# Mutating a minibinder against an Arm DNA-binding domain-containing protein

The target is an Arm DNA-binding domain-containing protein from Muribaculaceae.

Target sequence: MDICTKVALRQRLLESGKITLYFDYYPPIRNPKTNKMQRHEYLGIYLYGNPTNKVQRDFNQAMLEKGELLRCRRQEQVINWKNSVNLPPG

Starting binder: GKIIFNFKAKLARSLQLKFLRQAAAYMKKNGVKDFTLSVYPALGIPEDDKKAPPFWIMAQYINKNGKPAWFFFDIYKDQKTGKYTARPDDN

Folding the sequences together gives this model.
Amino acid sequence: MDICTKVALRQRLLESGKITLYFDYYPPIRNPKTNKMQRHEYLGIYLYGNPTNKVQRDFNQAMLEKGELLRCRRQEQVINWKNSVNLPPG
Amino acid sequence: GKIIFNFKAKLARSLQLKFLRQAAAYMKKNGVKDFTLSVYPALGIPEDDKKAPPFWIMAQYINKNGKPAWFFFDIYKDQKTGKYTARPDDN
Repeated sequence: MDICTKVALRQRLLESGKITLYFDYYPPIRNPKTNKMQRHEYLGIYLYGNPTNKVQRDFNQAMLEKGELLRCRRQEQVINWKNSVNLPPG
Repeated sequence: GKIIFNFKAKLARSLQLKFLRQAAAYMKKNGVKDFTLSVYPALGIPEDDKKAPPFWIMAQYINKNGKPAWFFFDIYKDQKTGKYTARPDDN
């Protein structure tokens, strides 16, 4: 049975009150572009942590939808990477 | 059991060893006899994310079902004192 990395979309509340979106890789990947072990990948997408109006809520929803599209795309990529890249030895 | 330490981060070797020993103790307490522990830098942390741990430890072992398993520890840096601490990843 082959092990396939799962890509999850995660959120982290920052001290500024913004939420940063990032991918969580389980198991971690060896990024083929950098050849480095990577557990998290930050997207550069931020949400309002406490949206106070419809504009802010709609913005958050749009950014979450963008994040999910990117997650799906990355999930497909890591499947291809697994087929051609060995996991690091312990 | 067989325990392997890998030092993969630009952090003082004595600190990496300290946290590898702490992680090993945690794994043993949880019934894991054979495992590999590796310290890695966290990559790409946004500059304004001061709470993200700058380093992490990956534990690799075989679980009770005979399958590969991973567990993680995060290494945090206190912004005021500059001191590092390690904790099991509760996510």

All structures and outcomes here are computed, not measured, so real binding may differ.

## Round 1: T36E+D49I+A69T

Q: Does T36E+D49I+A69T compromise predicted binding?

A: Yes, severely. In the starting design, our baseline, binder D49 forms a salt bridge with target R12 and rests against target L14. Binder T36 meets target G90, and binder A69 grazes target Y26. The variant cannot be placed reliably on the target. Isoleucine cannot pair with arginine's charge, a plausible cause, though the three mutations are not separated.

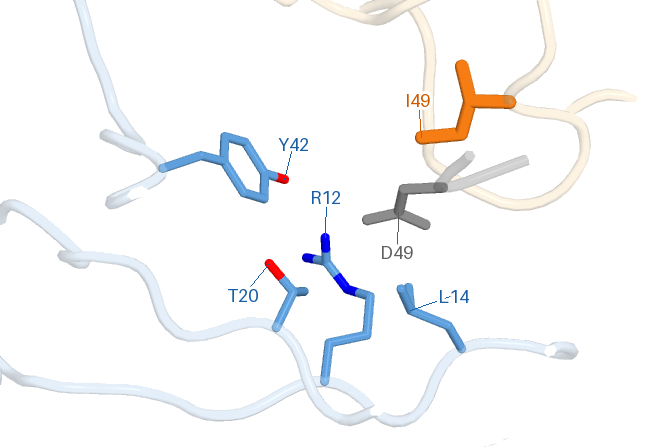
D49I overlaid on the baseline pose near target R12 and L14, with the old side chain gray, the new one orange and target residues blue. Throughout, dashed lines are the polar contacts of just the one model drawn; the text goes by what most predictions agree on, which may be fewer bonds.

## Round 2: Y40H+Q60E+W70E

Q: Does Y40H+Q60E+W70E give better affinity than the baseline has?

A: No, predicted affinity is poorer. Binder W70, on strand 4, lies against target I3, Y26 and P27. Glutamate keeps the backbone hydrogen bond to Y26 and adds another, but packs only against P27, suggesting that the large ring matters. Binder H40 still meets target M37, while E60 gives up a faint contact with the target's tail.

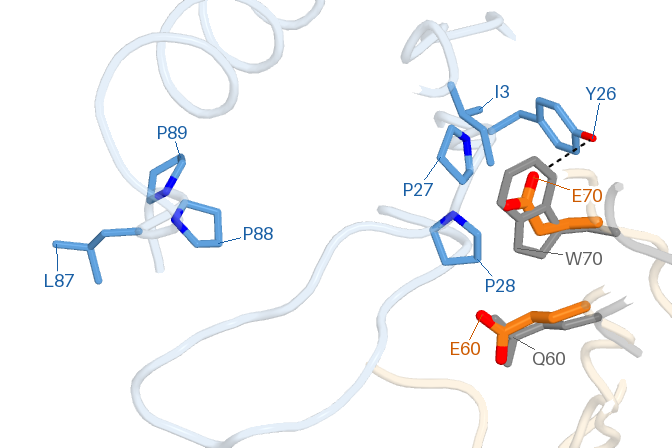
W70E and Q60E, with target I3, Y26, P27, P88 and P89.

## Round 3: D48I+A69P+D89E

Q: Does D48I+A69P+D89E weaken or strengthen association with the target?

A: It greatly weakens the predicted association. In the baseline, binder D48 pairs with target K18 and binder D89 with target R39. No dependable pose emerges for the variant. Isoleucine removes one charge, glutamate moves the other, and proline may distort strand 4, so any of them could contribute.

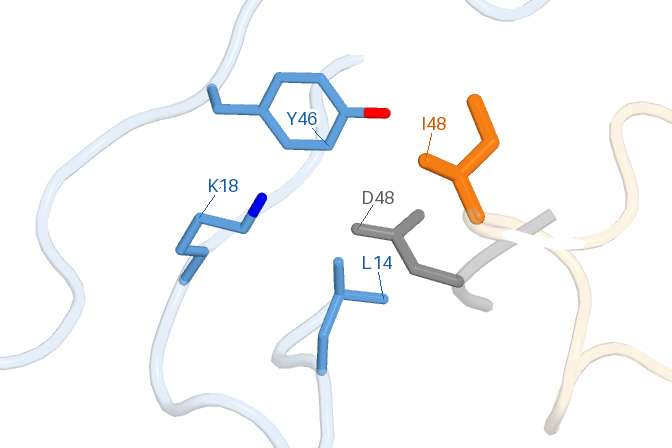
D48I overlaid on the baseline pose, beside target L14, K18 and Y46.

## Round 4: Y40Q+L43N+D89L

Q: Can you tell whether Y40Q+L43N+D89L damages the interface?

A: Yes, binding is expected to suffer badly. Binder Y40 and L43 normally lean on target M37 and K36. Polar amides probably replace that packing poorly, and leucine at binder position 89 cannot form the salt bridge to target R39. The variant's own contacts are too uncertain to read.

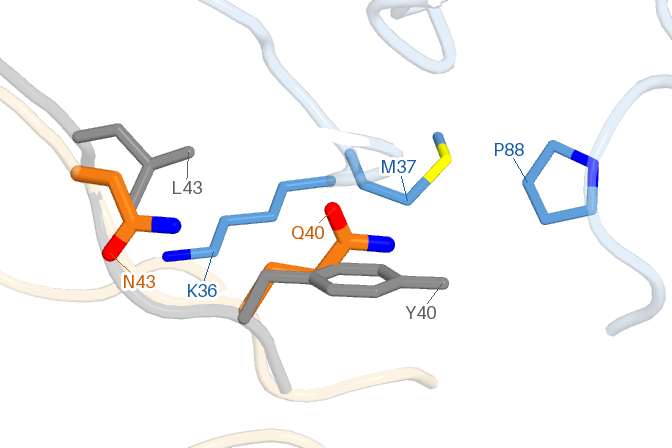
L43N and Y40Q overlaid on the baseline pose, near target K36 and M37.

## Round 5: F72W+D74L+D89M

Q: What's the binding outcome of F72W+D74L+D89M?

A: A large predicted reduction. Binder F72 sits against target Y26, P28 and R39, while binder D74 and D89 both pair with that arginine. The variant finds no convincing placement. Removing both acids may leave the positive charge uncompensated, and tryptophan may crowd the site.

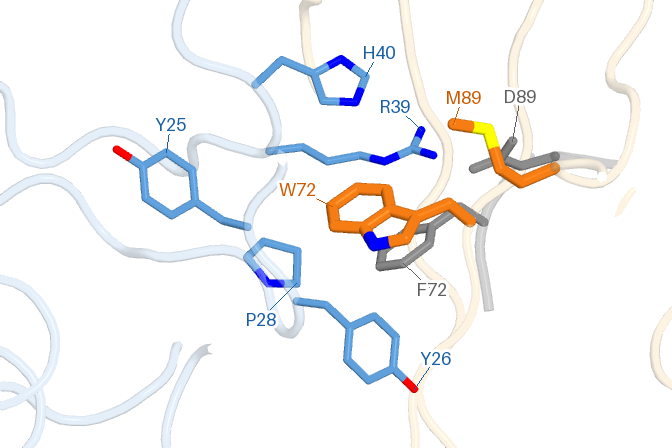
F72W and D89M overlaid on the baseline pose, with target Y26, P28 and R39.

## Round 6: Y40Q+I45L+P68L

Q: Is binding compromised by Y40Q+I45L+P68L?

A: Yes, predicted binding falls sharply. Binder Y40, I45 and P68 rest on target M37, Y42 and I3, respectively. Both leucines remain nonpolar, so altered shape or the lost aromatic ring might be responsible. Without a trustworthy pose, the cause stays open.

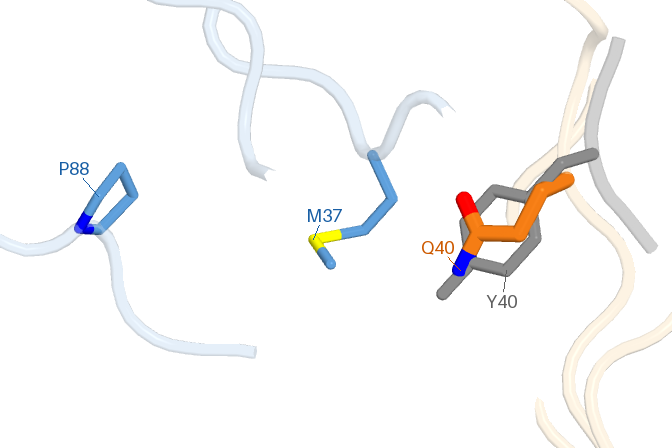
Y40Q, with target M37 and P88.

## Round 7: D48E+D49N+P68A

Q: Does D48E+D49N+P68A improve on the baseline's affinity?

A: No, computed affinity is far poorer, and the binder's placement is uncertain. Binder E48 retains a charge suited to target K18, but N49 lacks the one that paired with target R12. Alanine at binder position 68 also offers target I3 less surface. These last two mutations seem the likelier causes.

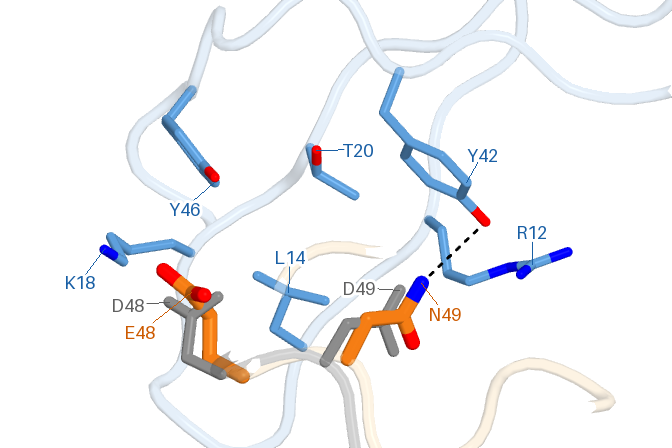
D49N and D48E, with target R12, L14 and K18.

## Round 8: N6L+D74Y+D89P

Q: Does N6L+D74Y+D89P strengthen or weaken the association?

A: It weakens it greatly in the prediction, leaving no reliable pose. Leucine's side chain cannot reproduce the hydrogen bond from binder N6 to the backbone of target G90. As in round 5, both acidic partners of target R39 disappear, which again suggests that this arginine needs a countercharge.

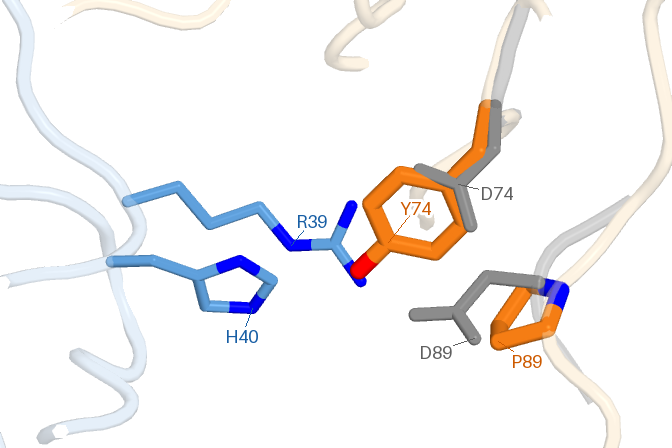
D74Y and D89P overlaid on the baseline pose, beside target R39 and H40.

## Round 9: P46M+D49R+M58F

Q: Would P46M+D49R+M58F damage the interface?

A: Yes, modelled binding suffers heavily. Binder P46 and M58, which contact target Y42 and P28, both become bulkier. D49R puts a positive charge where an acid faced target R12. Repulsion is a reasonable guess, but there is no credible pose to check it against.

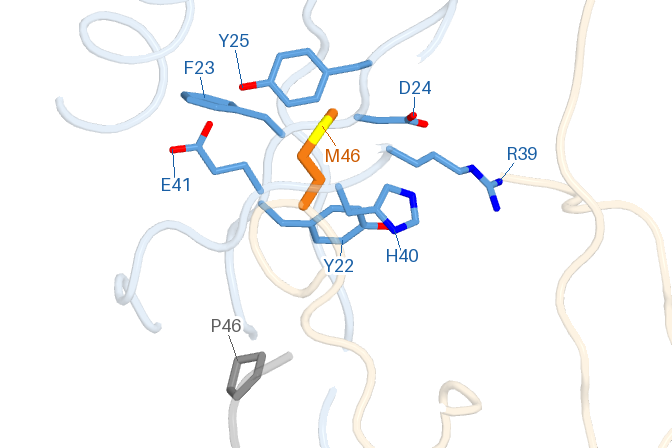
P46M overlaid on the baseline pose, with target residues including Y22, H40 and E41.

## Round 10: G44N+K51Y+W56Y

Q: What happens to binding with G44N+K51Y+W56Y?

A: A steep predicted drop, with no settled pose. Binder W56 spans target P28, M37 and R39, a patch tyrosine may cover less well. In the binder's loop, G44 brushes target Y42 and K51 meets target E15, so losing glycine's flexibility or lysine's charge could also matter.

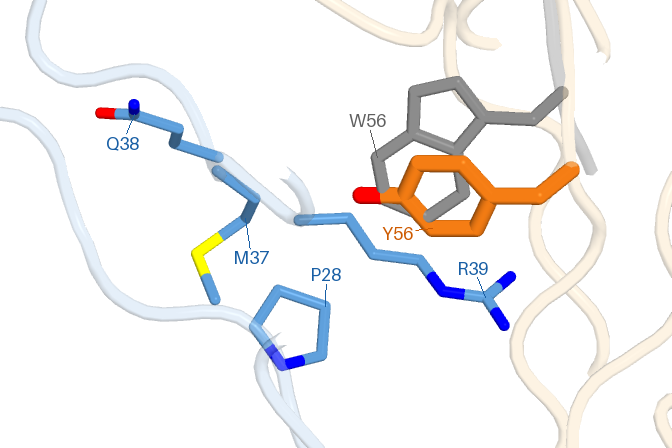
W56Y, with target P28, M37, Q38 and R39.

## Round 11: I4V+Y40F+M58Q

Q: Does I4V+Y40F+M58Q compromise binding?

A: No, predicted binding is intact, and the baseline stays. Binder F40 meets target M37 as tyrosine did, so the hydroxyl appears dispensable. Binder Q58 only skims target P28, where methionine packed, and binder position 4 has no lasting contact either way. The hydrogen bond from binder N6 to target G90 disappears without evident cost.

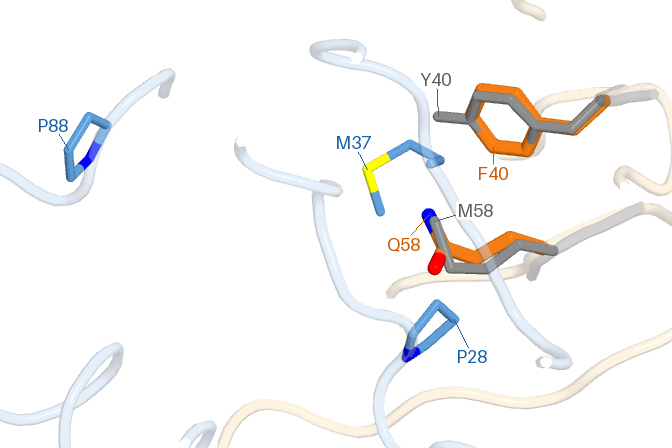
M58Q and Y40F, with target P28 and M37.

## Round 12: Y40H+Q60E+A86L

Q: Does Y40H+Q60E+A86L offer better affinity than the baseline?

A: No, predicted affinity is about equal, and the mutations are not kept. Binder H40 preserves the packing on target M37, while binder E60 and L86 make no steady target contact. Round 2 shares Y40H+Q60E, so its loss probably comes from W70E.

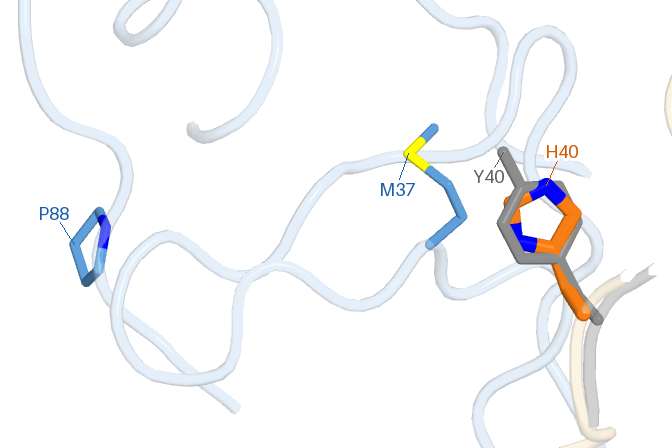
Y40H, with target M37 and P88.

## Round 13: V32A+S38T+Q60E

Q: Does V32A+S38T+Q60E weaken or strengthen the association?

A: Neither, according to the prediction, so the starting design remains the baseline. Binder position 32 has no steady target contact. Binder S38 grazes target G90 and binder Q60 grazes target P88 to G90, and their replacements lose those touches. The target's tail seems to contribute little.

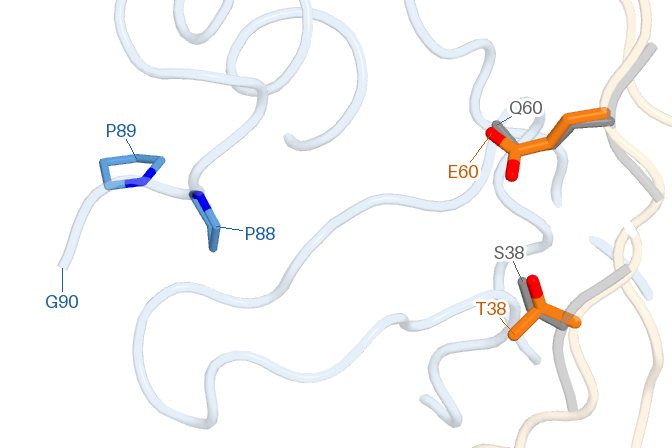
Q60E and S38T, with target P88, P89 and G90.

## Round 14: P46D+E47P+D48E

Q: Can you tell whether P46D+E47P+D48E damages the interface?

A: It is predicted to benefit binding instead, and this variant becomes the baseline. Where binder P46 simply rested on target Y42, D46 also packs against target Y46 and hydrogen bonds to target T20 and Y46. A carboxylate is a good acceptor for their hydroxyls, which may explain the gain.

Binder E48 keeps the salt bridge to target K18, and binder D49 gains a hydrogen bond to target Y42. Binder P47 makes no steady contact but might stiffen the loop. This round alone cannot divide the credit.

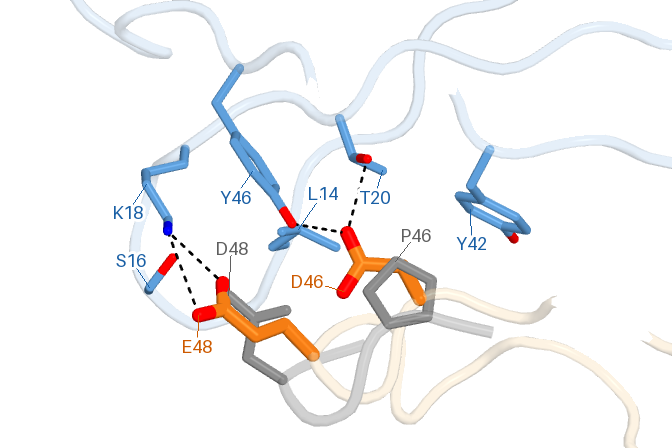
P46D and D48E, with target K18, T20, Y42 and Y46.

## Round 15: Q22A+I62K+N65D

Q: What's the binding outcome of Q22A+I62K+N65D?

A: A predicted improvement, and all three mutations join the baseline. Their own contacts do not explain it: binder I62 only brushed target P88, and none of the new residues steadily touches the target.

Elsewhere, binder G44 gains a backbone-to-backbone hydrogen bond with target Y42, while binder D49 loses its bond to that residue. Binder L43 and D46 add packing against target Q38 and T20, respectively. The effect may be indirect, through the seating of this loop.

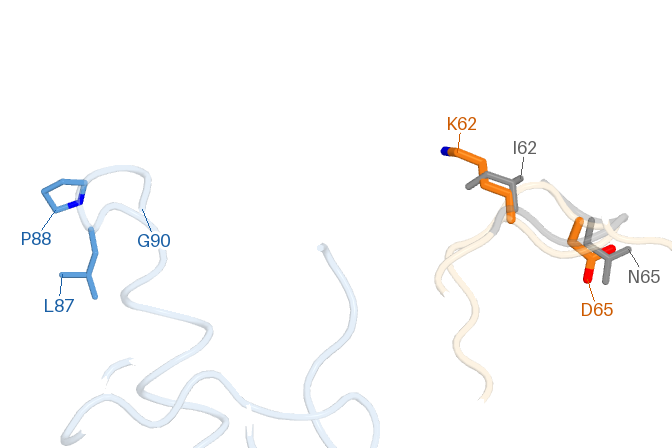
I62K and N65D, with target L87, P88 and G90.

## Round 16: V32A+D46P+Q60E

Q: Does V32A+D46P+Q60E compromise binding?

A: Yes, predicted binding is far weaker, so the baseline stands. Proline at binder position 46 still touches target Y42 but loses the hydrogen bonds and packing with target T20 and Y46. Binder G44 loses its bond to target Y42, and binder P47 and D49 lose packing on target Y42 and R12. Since V32A and Q60E are tolerated in round 13, on the earlier baseline, D46P is the likely cause.

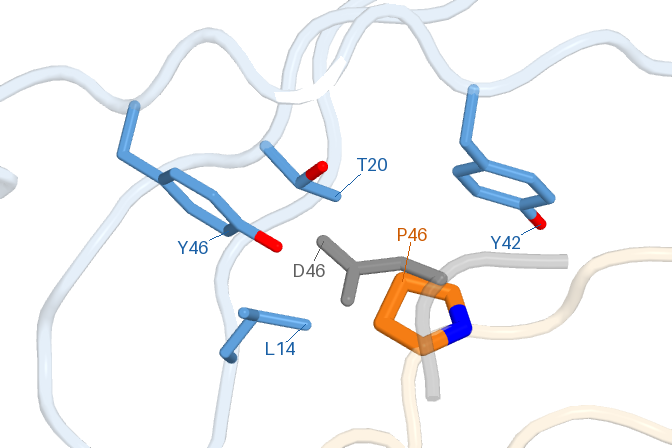
D46P, with target T20, Y42 and Y46.

## The resulting design

The best design comes from round 15 and carries Q22A+P46D+E47P+D48E+I62K+N65D. Its predicted binding is far better than the starting design's, and its interface is modelled with confidence.

Final binder: GKIIFNFKAKLARSLQLKFLRAAAAYMKKNGVKDFTLSVYPALGIDPEDKKAPPFWIMAQYKNKDGKPAWFFFDIYKDQKTGKYTARPDDN

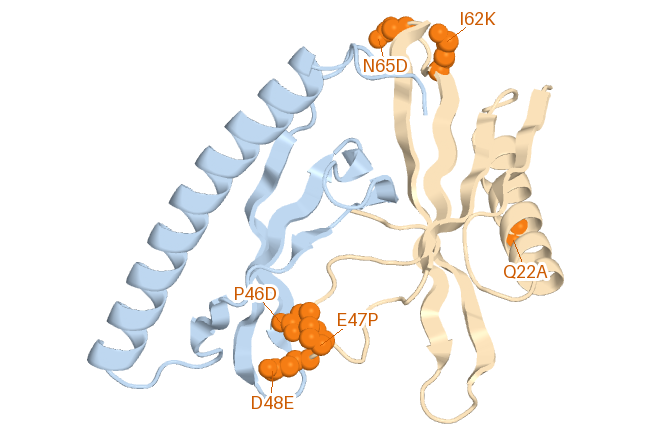
The final complex, with the target pale blue, the binder pale orange and side chains that differ from the start as orange spheres.

## What this target wants from a binder

The predictions favor an acidic binder loop: aspartate at 46 for the hydroxyls of target T20 and Y46, an acid at 48 for target K18, and aspartate at 49 for target R12. In the final model, binder G44 also bonds to the backbone of target Y42, and binder K51 pairs with target E15.

They also favor keeping large aromatics on the binder's strands. W56, W70 and F72 together cover target I3, Y26, P27, P28, M37 and R39, with binder D74 and D89 balancing that arginine. Binder position 40 accepts tyrosine, phenylalanine or histidine against target M37, whereas both variants with glutamine there fare badly. Contacts with the target's tail appear optional.

The predictions argue against neutralizing or reversing the interface acids, shrinking W56 or W70, and restoring proline at binder position 46. Because every round combines mutations, these preferences are inferences, best supported at binder positions 46 and 70.